Q: The target is the probable human mitochondrial arginine–tRNA ligase, represented by this sequence: MQFGLLGTGFQLFGYEEKLQSNPLQHLFEVYVQVNKEAADDKSVAKAAQEFFQRLELGDVQALSLWQKFRDLSIEEYIRVYKRLGVYFDEYSGESFYREKSQEILQLL

The starting design is an 81-residue minibinder: GRTVLLAPVRFRMRPPGGSRWRDVTATLTQVVRQDDGRRTPEPPRLVVVVDDDDDDEIREIAREAAIALIIIRMILYAPSQ

Modelled complex:
């Protein structure tokens, strides 16, 4: 469901140039906006459910968008954490996401 | 109205130049009304709290880390196994 909102939100409010230059911040802004809109508009919430269902069924357009978000976001995620020099508690689960992200980049 | 937690994250971090672990709670929340008509939903807000924090740089670091975690979590959990 969360990803369905993200995908629908990008289609409604996203900008490709912002996604390319600052993917984590832009996707966050999109997520905030789409949740605001979905609270007032059932058609937005329904579109998000349908988008997530398309992804689950292997729809090419939904998968392509997911892959673009994944690749850009993982690359930026790693750069952000290296730049910030942040250490995470080994019991927080954050190292899992960081290691998973790096593993995904290797597979490309 | 009802408060909905859209993307809560909790983590501990030790920023550059620091030796002390800092507890971070980041909450993206939205007040959502159930069909009673009393109030229009407001935009979600991200509130970031760092323990014992009076340093803008530390808050900015925590905010960037929280946003990155929120987005990565949504993407990595999207595909079915």
């Amino acid at each position: 469901m969360q990803f369905g909102l993200l995908g629908t939100g990008f289609q409604l409010f996203g900008y490709e140039e912002k996604l390319q230059s600052n993917p984590l911040q832009h996707l966050f802004e999109v997520y905030v906006q789409v949740n605001k809109e979905a609270a007032d508009d059932k058609s937005v919430a329904k579109a998000a459910q349908e988008f997530f269902q398309r992804l689950e069924l292997g729809d090419v357009q939904a998968l392509s968008l997911w892959q673009k978000f994944r690749d850009l976001s993982i690359e930026e995620y790693i750069r952000v954490y290296k730049r910030l020099g942040v250490y995470f508690d080994e019991y927080s689960g954050e190292s899992f996401y960081r290691e998973k992200s790096q593993e995904i980049l290797q597979l490309l | 109205g009802r408060t909905v937690l859209l993307a809560p994250v909790r983590f501990r971090m030790r920023p550059p130049g620091g030796s002390r672990w800092r507890d971070v709670t980041a909450t993206l929340t939205q007040v959502v009304r159930q069909d009673d008509g009393r109030r229009t939903p407001e935009p979600p807000r991200l509130v970031v709290v760092v323990d014992d924090d009076d340093d803008d740089e530390i808050r900015e670091i925590a905010r960037e880390a929280a946003i990155a975690l929120i987005i990565i979590r949504m993407i990595l959990y999207a595909p079915s196994q």

How does it sit?

A: Its helix lays Ile67, Ile71, Ile72 and Ile75 against target helices rich in aromatic residues, including Phe28, Phe69 and Tyr77. Binder Arg12 and Arg14 form backbone hydrogen bonds with the target's Asp89 and Tyr87, and binder Glu64 makes a salt bridge to target Arg83. All structures and outcomes here are model predictions, so experiments could disagree. Each mutant is compared with the reference, the best design so far.

Q: What happens with asparagine in place of Met13, in the first strand, and leucine in place of Ala68, in the helix?

A: The calculation strongly disfavors this mutant. Met13 rests on target Val86 and Ala68 on target Tyr77, but the mutant cannot be placed reliably. Lost hydrophobic contact or crowding could be responsible.

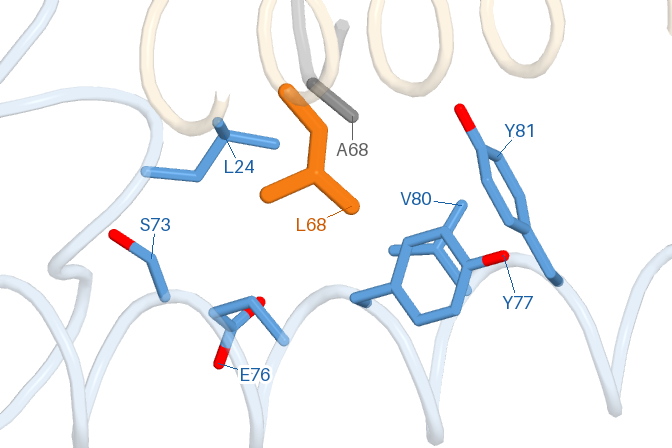
Leucine in place of Ala68 near target Leu24, Tyr77 and Tyr81, with the old side chain gray, the new one orange and target residues blue. The close-ups each come from a single predicted structure, whose polar contacts are dashed; only those that persist from model to model count as bonds in the text.

Q: And tyrosine in place of both Gly18 and Trp21, in a loop?

A: This is a better predicted binder and becomes the reference. The contacts do not explain why. Position 18 has no stable partner either way, and Tyr21 only grazes target Tyr87, where tryptophan covered Tyr87, Phe88 and Asp89. Binder Arg73 gains target Tyr97, but Arg12 and Arg14 lose their original backbone bonds.

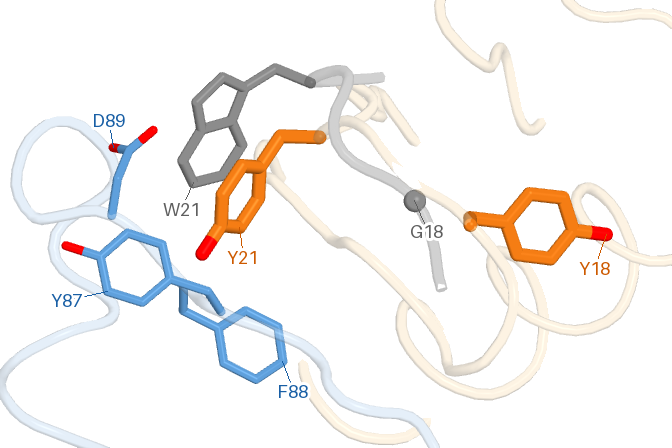
Tyrosine in place of Gly18 and Trp21, with target Tyr87, Phe88 and Asp89.

Q: What about asparagine in place of strand residue Phe11 and arginine in place of helix residue Tyr77?

A: It scores far below the reference. The original rings lie against target Val86 and Tyr97, respectively, and the mutant has no dependable pose. Polar replacements may suit these surfaces poorly, though neither is tested alone.

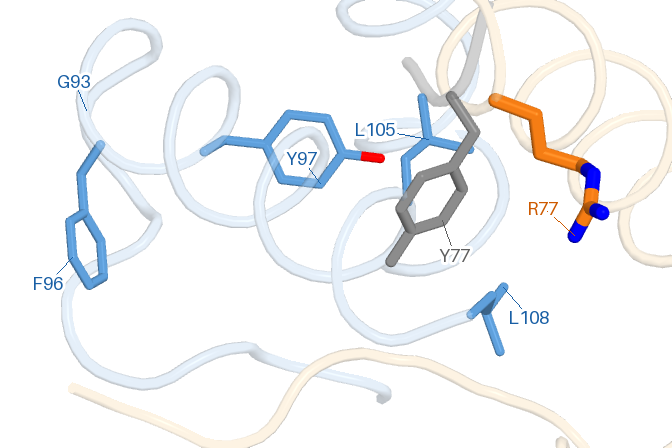
Arginine in place of binder Tyr77, near target Phe96 and Tyr97.

Q: Suppose there is valine in place of loop residue Pro16, with phenylalanine in place of Arg63 and alanine in place of Ile71 in the helix?

A: That underperforms in silico. Ile71 spans target Leu24, Leu27 and Phe28, whereas alanine reaches only Leu24, probably underfilling the patch. Val16 gives up proline's contact with target Leu84, and Phe63 finds no lasting partner.

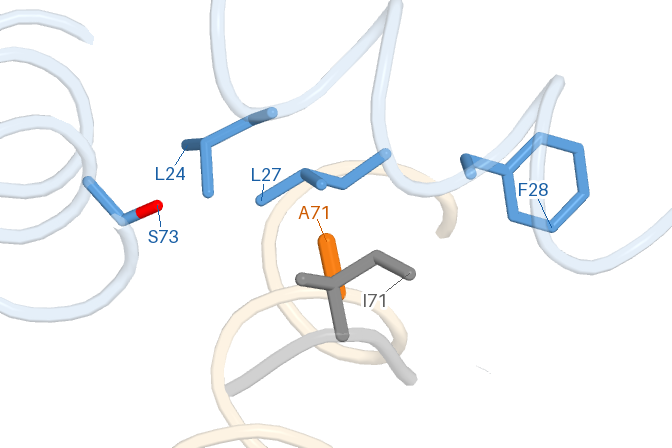
Alanine in place of Ile71, beside target Leu24, Leu27 and Phe28.

Q: How about serine in place of strand residue Leu6, plus histidine in place of Leu69 and isoleucine in place of Tyr77 in the helix?

A: The prediction is about level, so the reference stays. Position 6 only brushes target Gln2 either way, and His69 keeps target Phe88. Both helix positions lose target Tyr97, with no evident net cost.

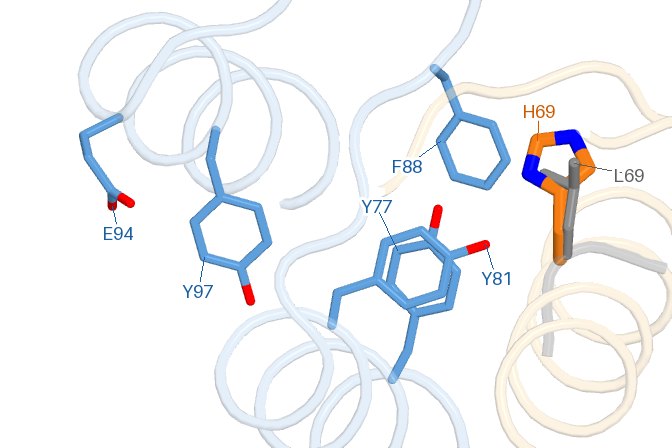
Histidine in place of Leu69, near target Phe88 and Tyr97.

Q: And phenylalanine in place of Leu5 and glutamate in place of Arg12, both in the first strand, with leucine in place of Ile71?

A: A much poorer predicted binder results. Leu71 keeps isoleucine's partners, so suspicion falls on the strand. Phe5 loses leucine's contacts with target Gln2 and Asn35. Arg12, backbone-bonded to target Tyr87 in this reference, gives way to a negative charge near target Asp89, which may repel it.

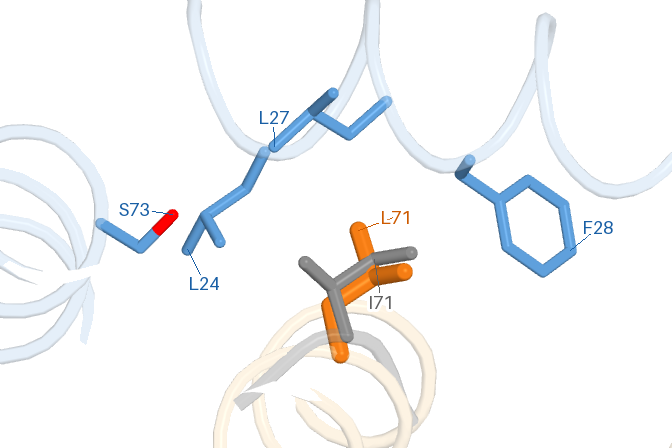
Leucine in place of Ile71, beside target Leu24, Leu27 and Phe28.

Q: What of methionine in place of Gln30 in the second strand, isoleucine in place of Met74 in the helix, and arginine in place of Pro79 just beyond it?

A: The calculation favors this mutant, and all three mutations enter the reference. Met30 settles against target Asn35, Lys36 and Ala39, which glutamine only skimmed. Ile74 keeps target Gln2 and Tyr31 and adds Phe3 and Tyr97. Arg79 extends beyond proline's partner, target Trp66, to Leu55 and Leu63, hydrogen-bonding to the Leu55 backbone. Binder Leu5 also moves onto target Phe96, and Leu6 bonds through its backbone to target Tyr31. Broader packing plausibly helps, but no single mutation can be credited.

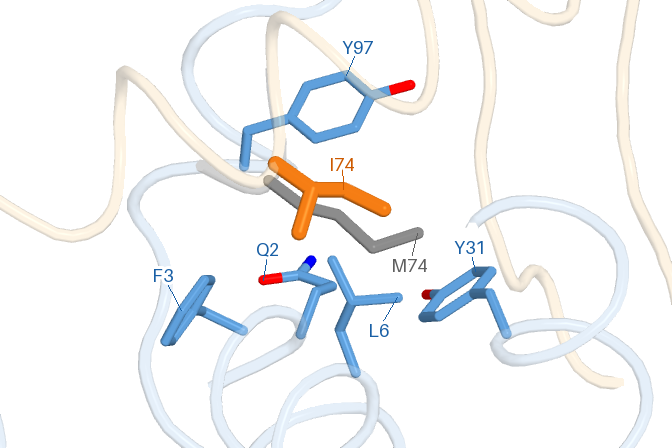
Isoleucine in place of Met74, among target Gln2, Phe3, Tyr31 and Tyr97.

Q: Within the helix, what about glutamine in place of Ile61 and aspartate in place of Leu76?

A: This scores below the reference. Gln61 retains target Leu84. Leu76 hardly meets the target, while aspartate reaches its Phe96 and forms a salt bridge with Lys100. However, binder Leu5 and Leu6 lose their holds on Phe96 and Tyr31's hydrogen bond, respectively, which may outweigh the charge pair.

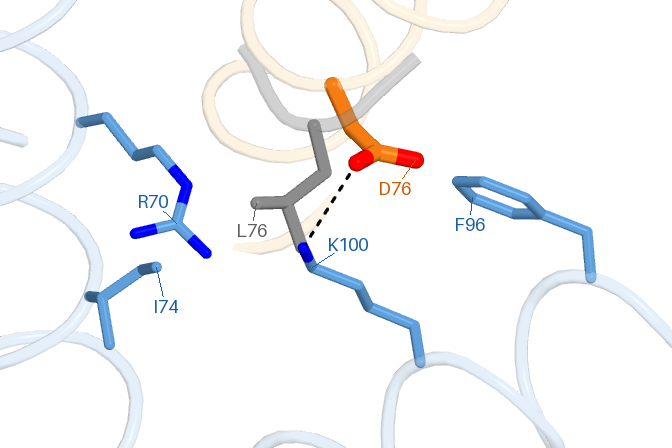
Aspartate in place of Leu76, near target Phe96 and Lys100.

Q: And proline in place of Leu5, glutamine in place of Ile61 and arginine in place of Leu69?

A: The mutant is disfavored by the calculation. Gln61 again keeps target Leu84, and Arg69 adds target Tyr97 and a hydrogen bond to Tyr81 while retaining Phe88. But Pro5 leaves target Phe96, and neighboring Leu6 and Ala7 lose contacts. Proline lacks a backbone NH and may distort this strand.

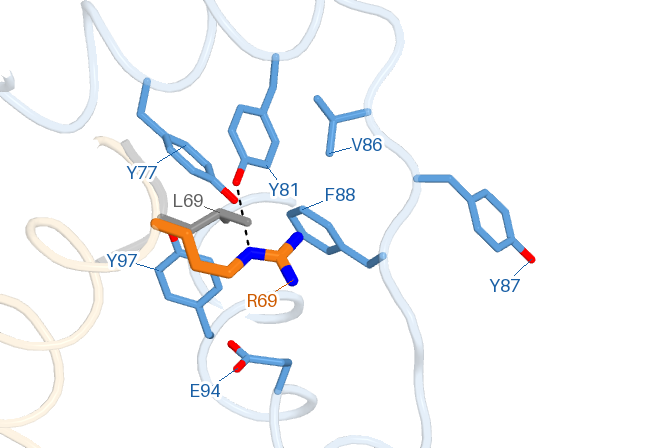
Arginine in place of Leu69, near target Tyr81, Phe88 and Tyr97.

Q: What about arginine in place of Val31 and alanine in place of Pro41, in the second and third strands?

A: It roughly ties in silico, and neither mutation is kept. Position 31 has no consistent target contact with either residue. Pro41 nestles against target Lys36, Ala39 and Asp40, while alanine makes backbone hydrogen bonds to Lys36 and Asp40, perhaps an even trade.

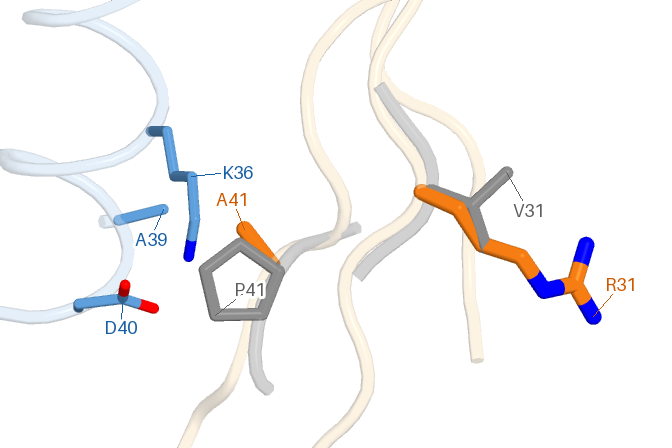
Alanine in place of Pro41 and arginine in place of Val31, with target Lys36, Ala39 and Asp40.

Q: And alanine in place of Pro41 with histidine in place of first-strand Ala7?

A: Again the prediction is essentially unchanged, and the reference stands. Ala41 makes the same bonds. Position 7 moves from target Tyr97 to Gln2 and Tyr31, hydrogen-bonding to the latter. That may offset the loss of binder Leu6's bond to Tyr31 and of the strand's contacts with target Phe96.

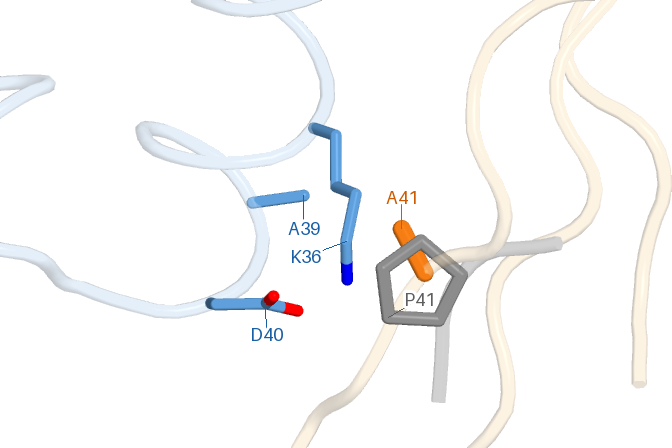
Alanine in place of Pro41, beside target Lys36, Ala39 and Asp40.

Q: What if proline in place of Leu5 and arginine in place of Leu69 come with Ile61 intact?

A: The mutant underperforms badly in silico. The binder shifts, Pro5 again loses target Phe96, and Arg69 touches target Phe88 and Phe96 without bonding to Tyr81. The setback is milder with Gln61 present, so that mutation is not harmful in every context.

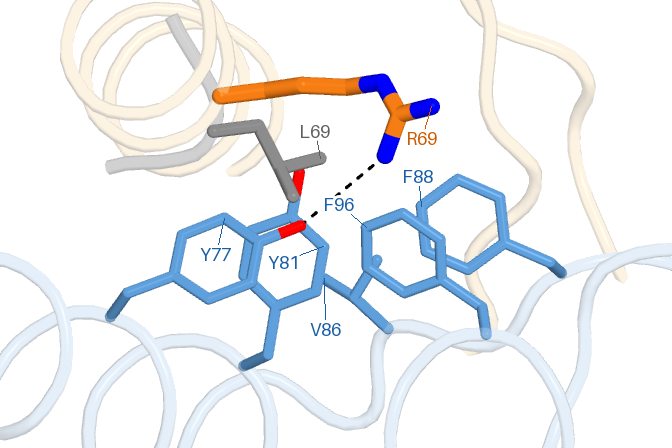
Arginine in place of Leu69, near target Tyr81, Phe88 and Phe96.

Q: Around the first strand, how do asparagine in place of Leu5, leucine in place of Val9 and alanine in place of Pro15 fare?

A: They score far below the reference. Leu9 fits more closely against target Tyr97, and position 15 still only grazes target Leu84. Asn5 loses target Phe96, and binder Leu6, Ala7 and Pro8 lose contacts too. Phenylalanine, proline and asparagine all disengage at position 5, suggesting that leucine's shape matters, although other mutations always accompany them.

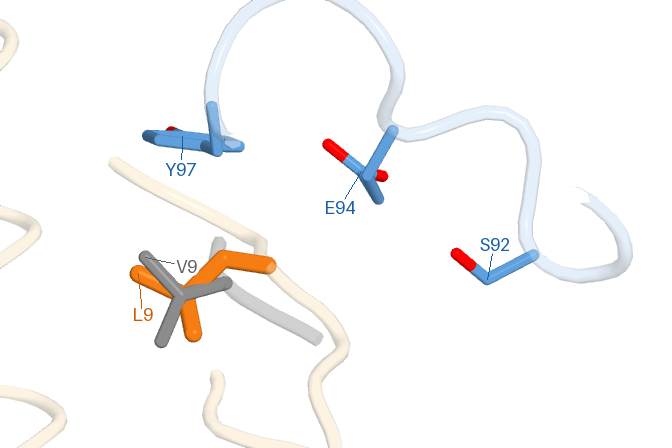
Leucine in place of Val9, near target Ser92, Glu94 and Tyr97.

Q: And leucine in place of both strand residue Pro41 and helix residue Ala78?

A: The calculation disfavors this heavily. Leu78 adds target Phe52, Leu55 and Trp66 to alanine's Phe3, while Leu41 keeps target Lys36 and swaps Ala39 and Asp40 for Asn35. The binder moves, and its Leu5 and Leu6 lose their usual contacts. The extra bulk may displace it.

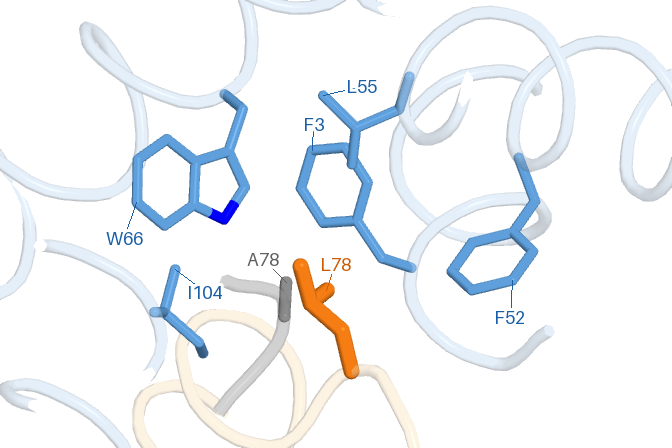
Leucine in place of Ala78, among target Phe3, Phe52, Leu55 and Trp66.

Q: What about glutamine in place of Glu64 and tyrosine in place of Leu69, both helical?

A: This is a poorer predicted binder. Neutral Gln64 loses the salt bridge to target Arg83 and loosens from Leu84, while Tyr69 merely keeps target Phe88. The missing charge pair is a plausible cause, though first-strand contacts also fade.

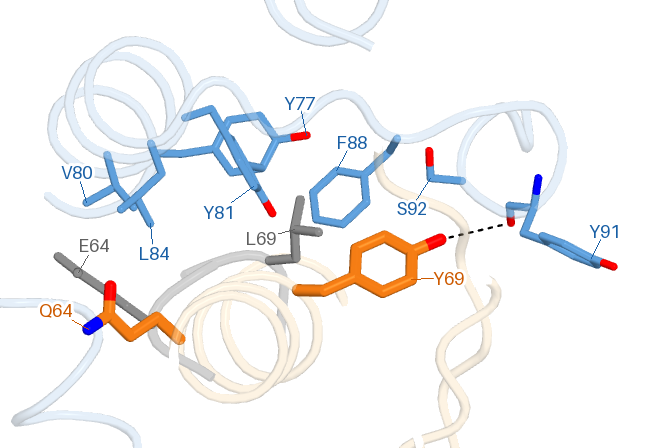
Glutamine in place of Glu64 and tyrosine in place of Leu69, near target Leu84 and Phe88.

Q: Consider leucine in place of both Met30 and helix residue Ile67, with methionine in place of Arg79.

A: That falls far below the reference in silico. The binder adopts a different pose, with Leu30 on target Ile104 and Leu67 no longer holding target Phe28. Met79 lies against target Trp66, Phe69 and Arg70, without arginine's bond to Leu55. Even conservative hydrophobic swaps may contribute to such a rearrangement.

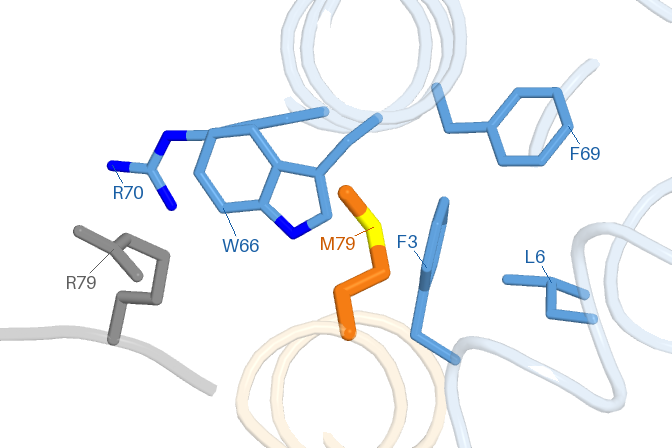
Methionine in place of Arg79 near target Trp66, Phe69 and Arg70, with the old binder overlaid on the new pose.

Q: And valine in place of Ala68 and proline in place of Arg73, in the helix, with methionine in place of Arg79?

A: It is strongly disfavored by the calculation, and no trustworthy pose emerges. Proline probably disrupts the helix where Arg73 meets target Tyr97, and methionine cannot reproduce Arg79's side-chain hydrogen bonding. Ala68 only brushes the target, yet both mutants that enlarge it lose their pose, hinting at limited room.

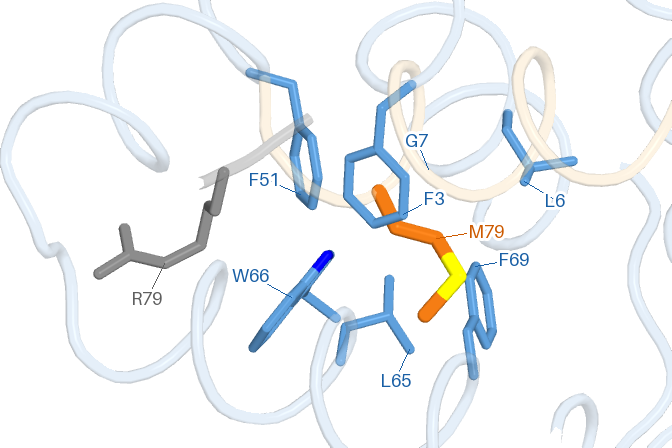
Methionine in place of Arg79 near target Phe3, Trp66 and Phe69, with the mutant overlaid on the earlier pose.

Q: At the helix end, what about methionine in place of Tyr77 and serine in place of Ala78?

A: The pair underperforms in silico. Binder Tyr77 hydrogen-bonds to target Glu94 and contacts Tyr97 and Arg98, whereas methionine touches Phe96 and Tyr97. Ser78 keeps target Phe3 and gains a bond to Trp66. Losing the Glu94 bond may matter in this reference, although an earlier one tolerates a mutant with Ile77.

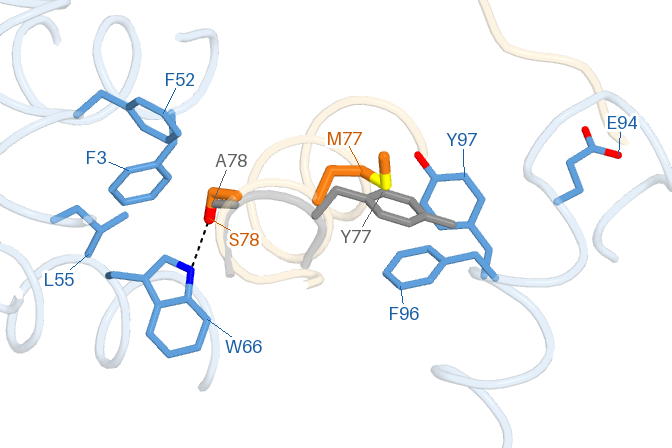
Methionine in place of Tyr77 and serine in place of Ala78, near target Phe3, Trp66, Glu94 and Tyr97.

Q: And glutamine in place of Arg14 with glutamate in place of Tyr21, both loop residues?

A: This scores below the reference. Gln14 preserves the backbone bond to target Gly85. Glu21 keeps target Tyr87 and adds a hydrogen bond to it, but sits near Asp89. As with Glu12, repulsion is possible, and first-strand contacts are also lost.

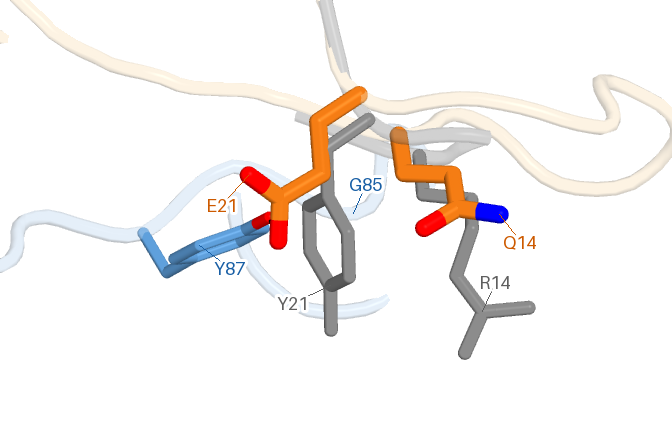
Glutamine in place of Arg14 and glutamate in place of Tyr21, with target Gly85 and Tyr87.

Q: Which design is best overall?

A: The one carrying Tyr18, Tyr21, Met30, Ile74 and Arg79. It is a far better predicted binder than the start, with a confidently modelled interface.

Its sequence is: GRTVLLAPVRFRMRPPGYSRYRDVTATLTMVVRQDDGRRTPEPPRLVVVVDDDDDDEIREIAREAAIALIIIRIILYARSQ

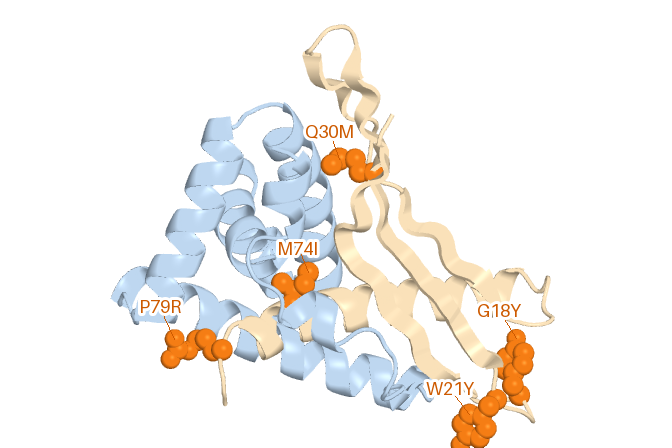
The final complex, with the target pale blue, the binder pale orange and side chains that differ from the start as orange spheres.

Q: What does this target want from a binder?

A: The predictions favor a hydrophobic helix face, with binder Ile67 and Ile71 on the target's Phe28 patch, and Ile72, Ile74 and Ile75 against its aromatic residues, including Tyr77, Phe3 and Trp66. Small side chains seem to suit binder positions 68 and 78. On the strands, the best design has Leu5 on target Phe96, Met30 along Asn35, Lys36 and Ala39, and backbone pairing with Gly85 and Tyr87. Its polar anchors are Glu64 to target Arg83, Tyr77 to target Glu94, and Arg79 to the target's Leu55 backbone.

The calculations lean against acidic residues near target Asp89, proline within the first strand at position 5 or the helix at 73, and added contacts that come at the expense of the first strand's fit. Because every mutant combines mutations, these preferences remain inferences.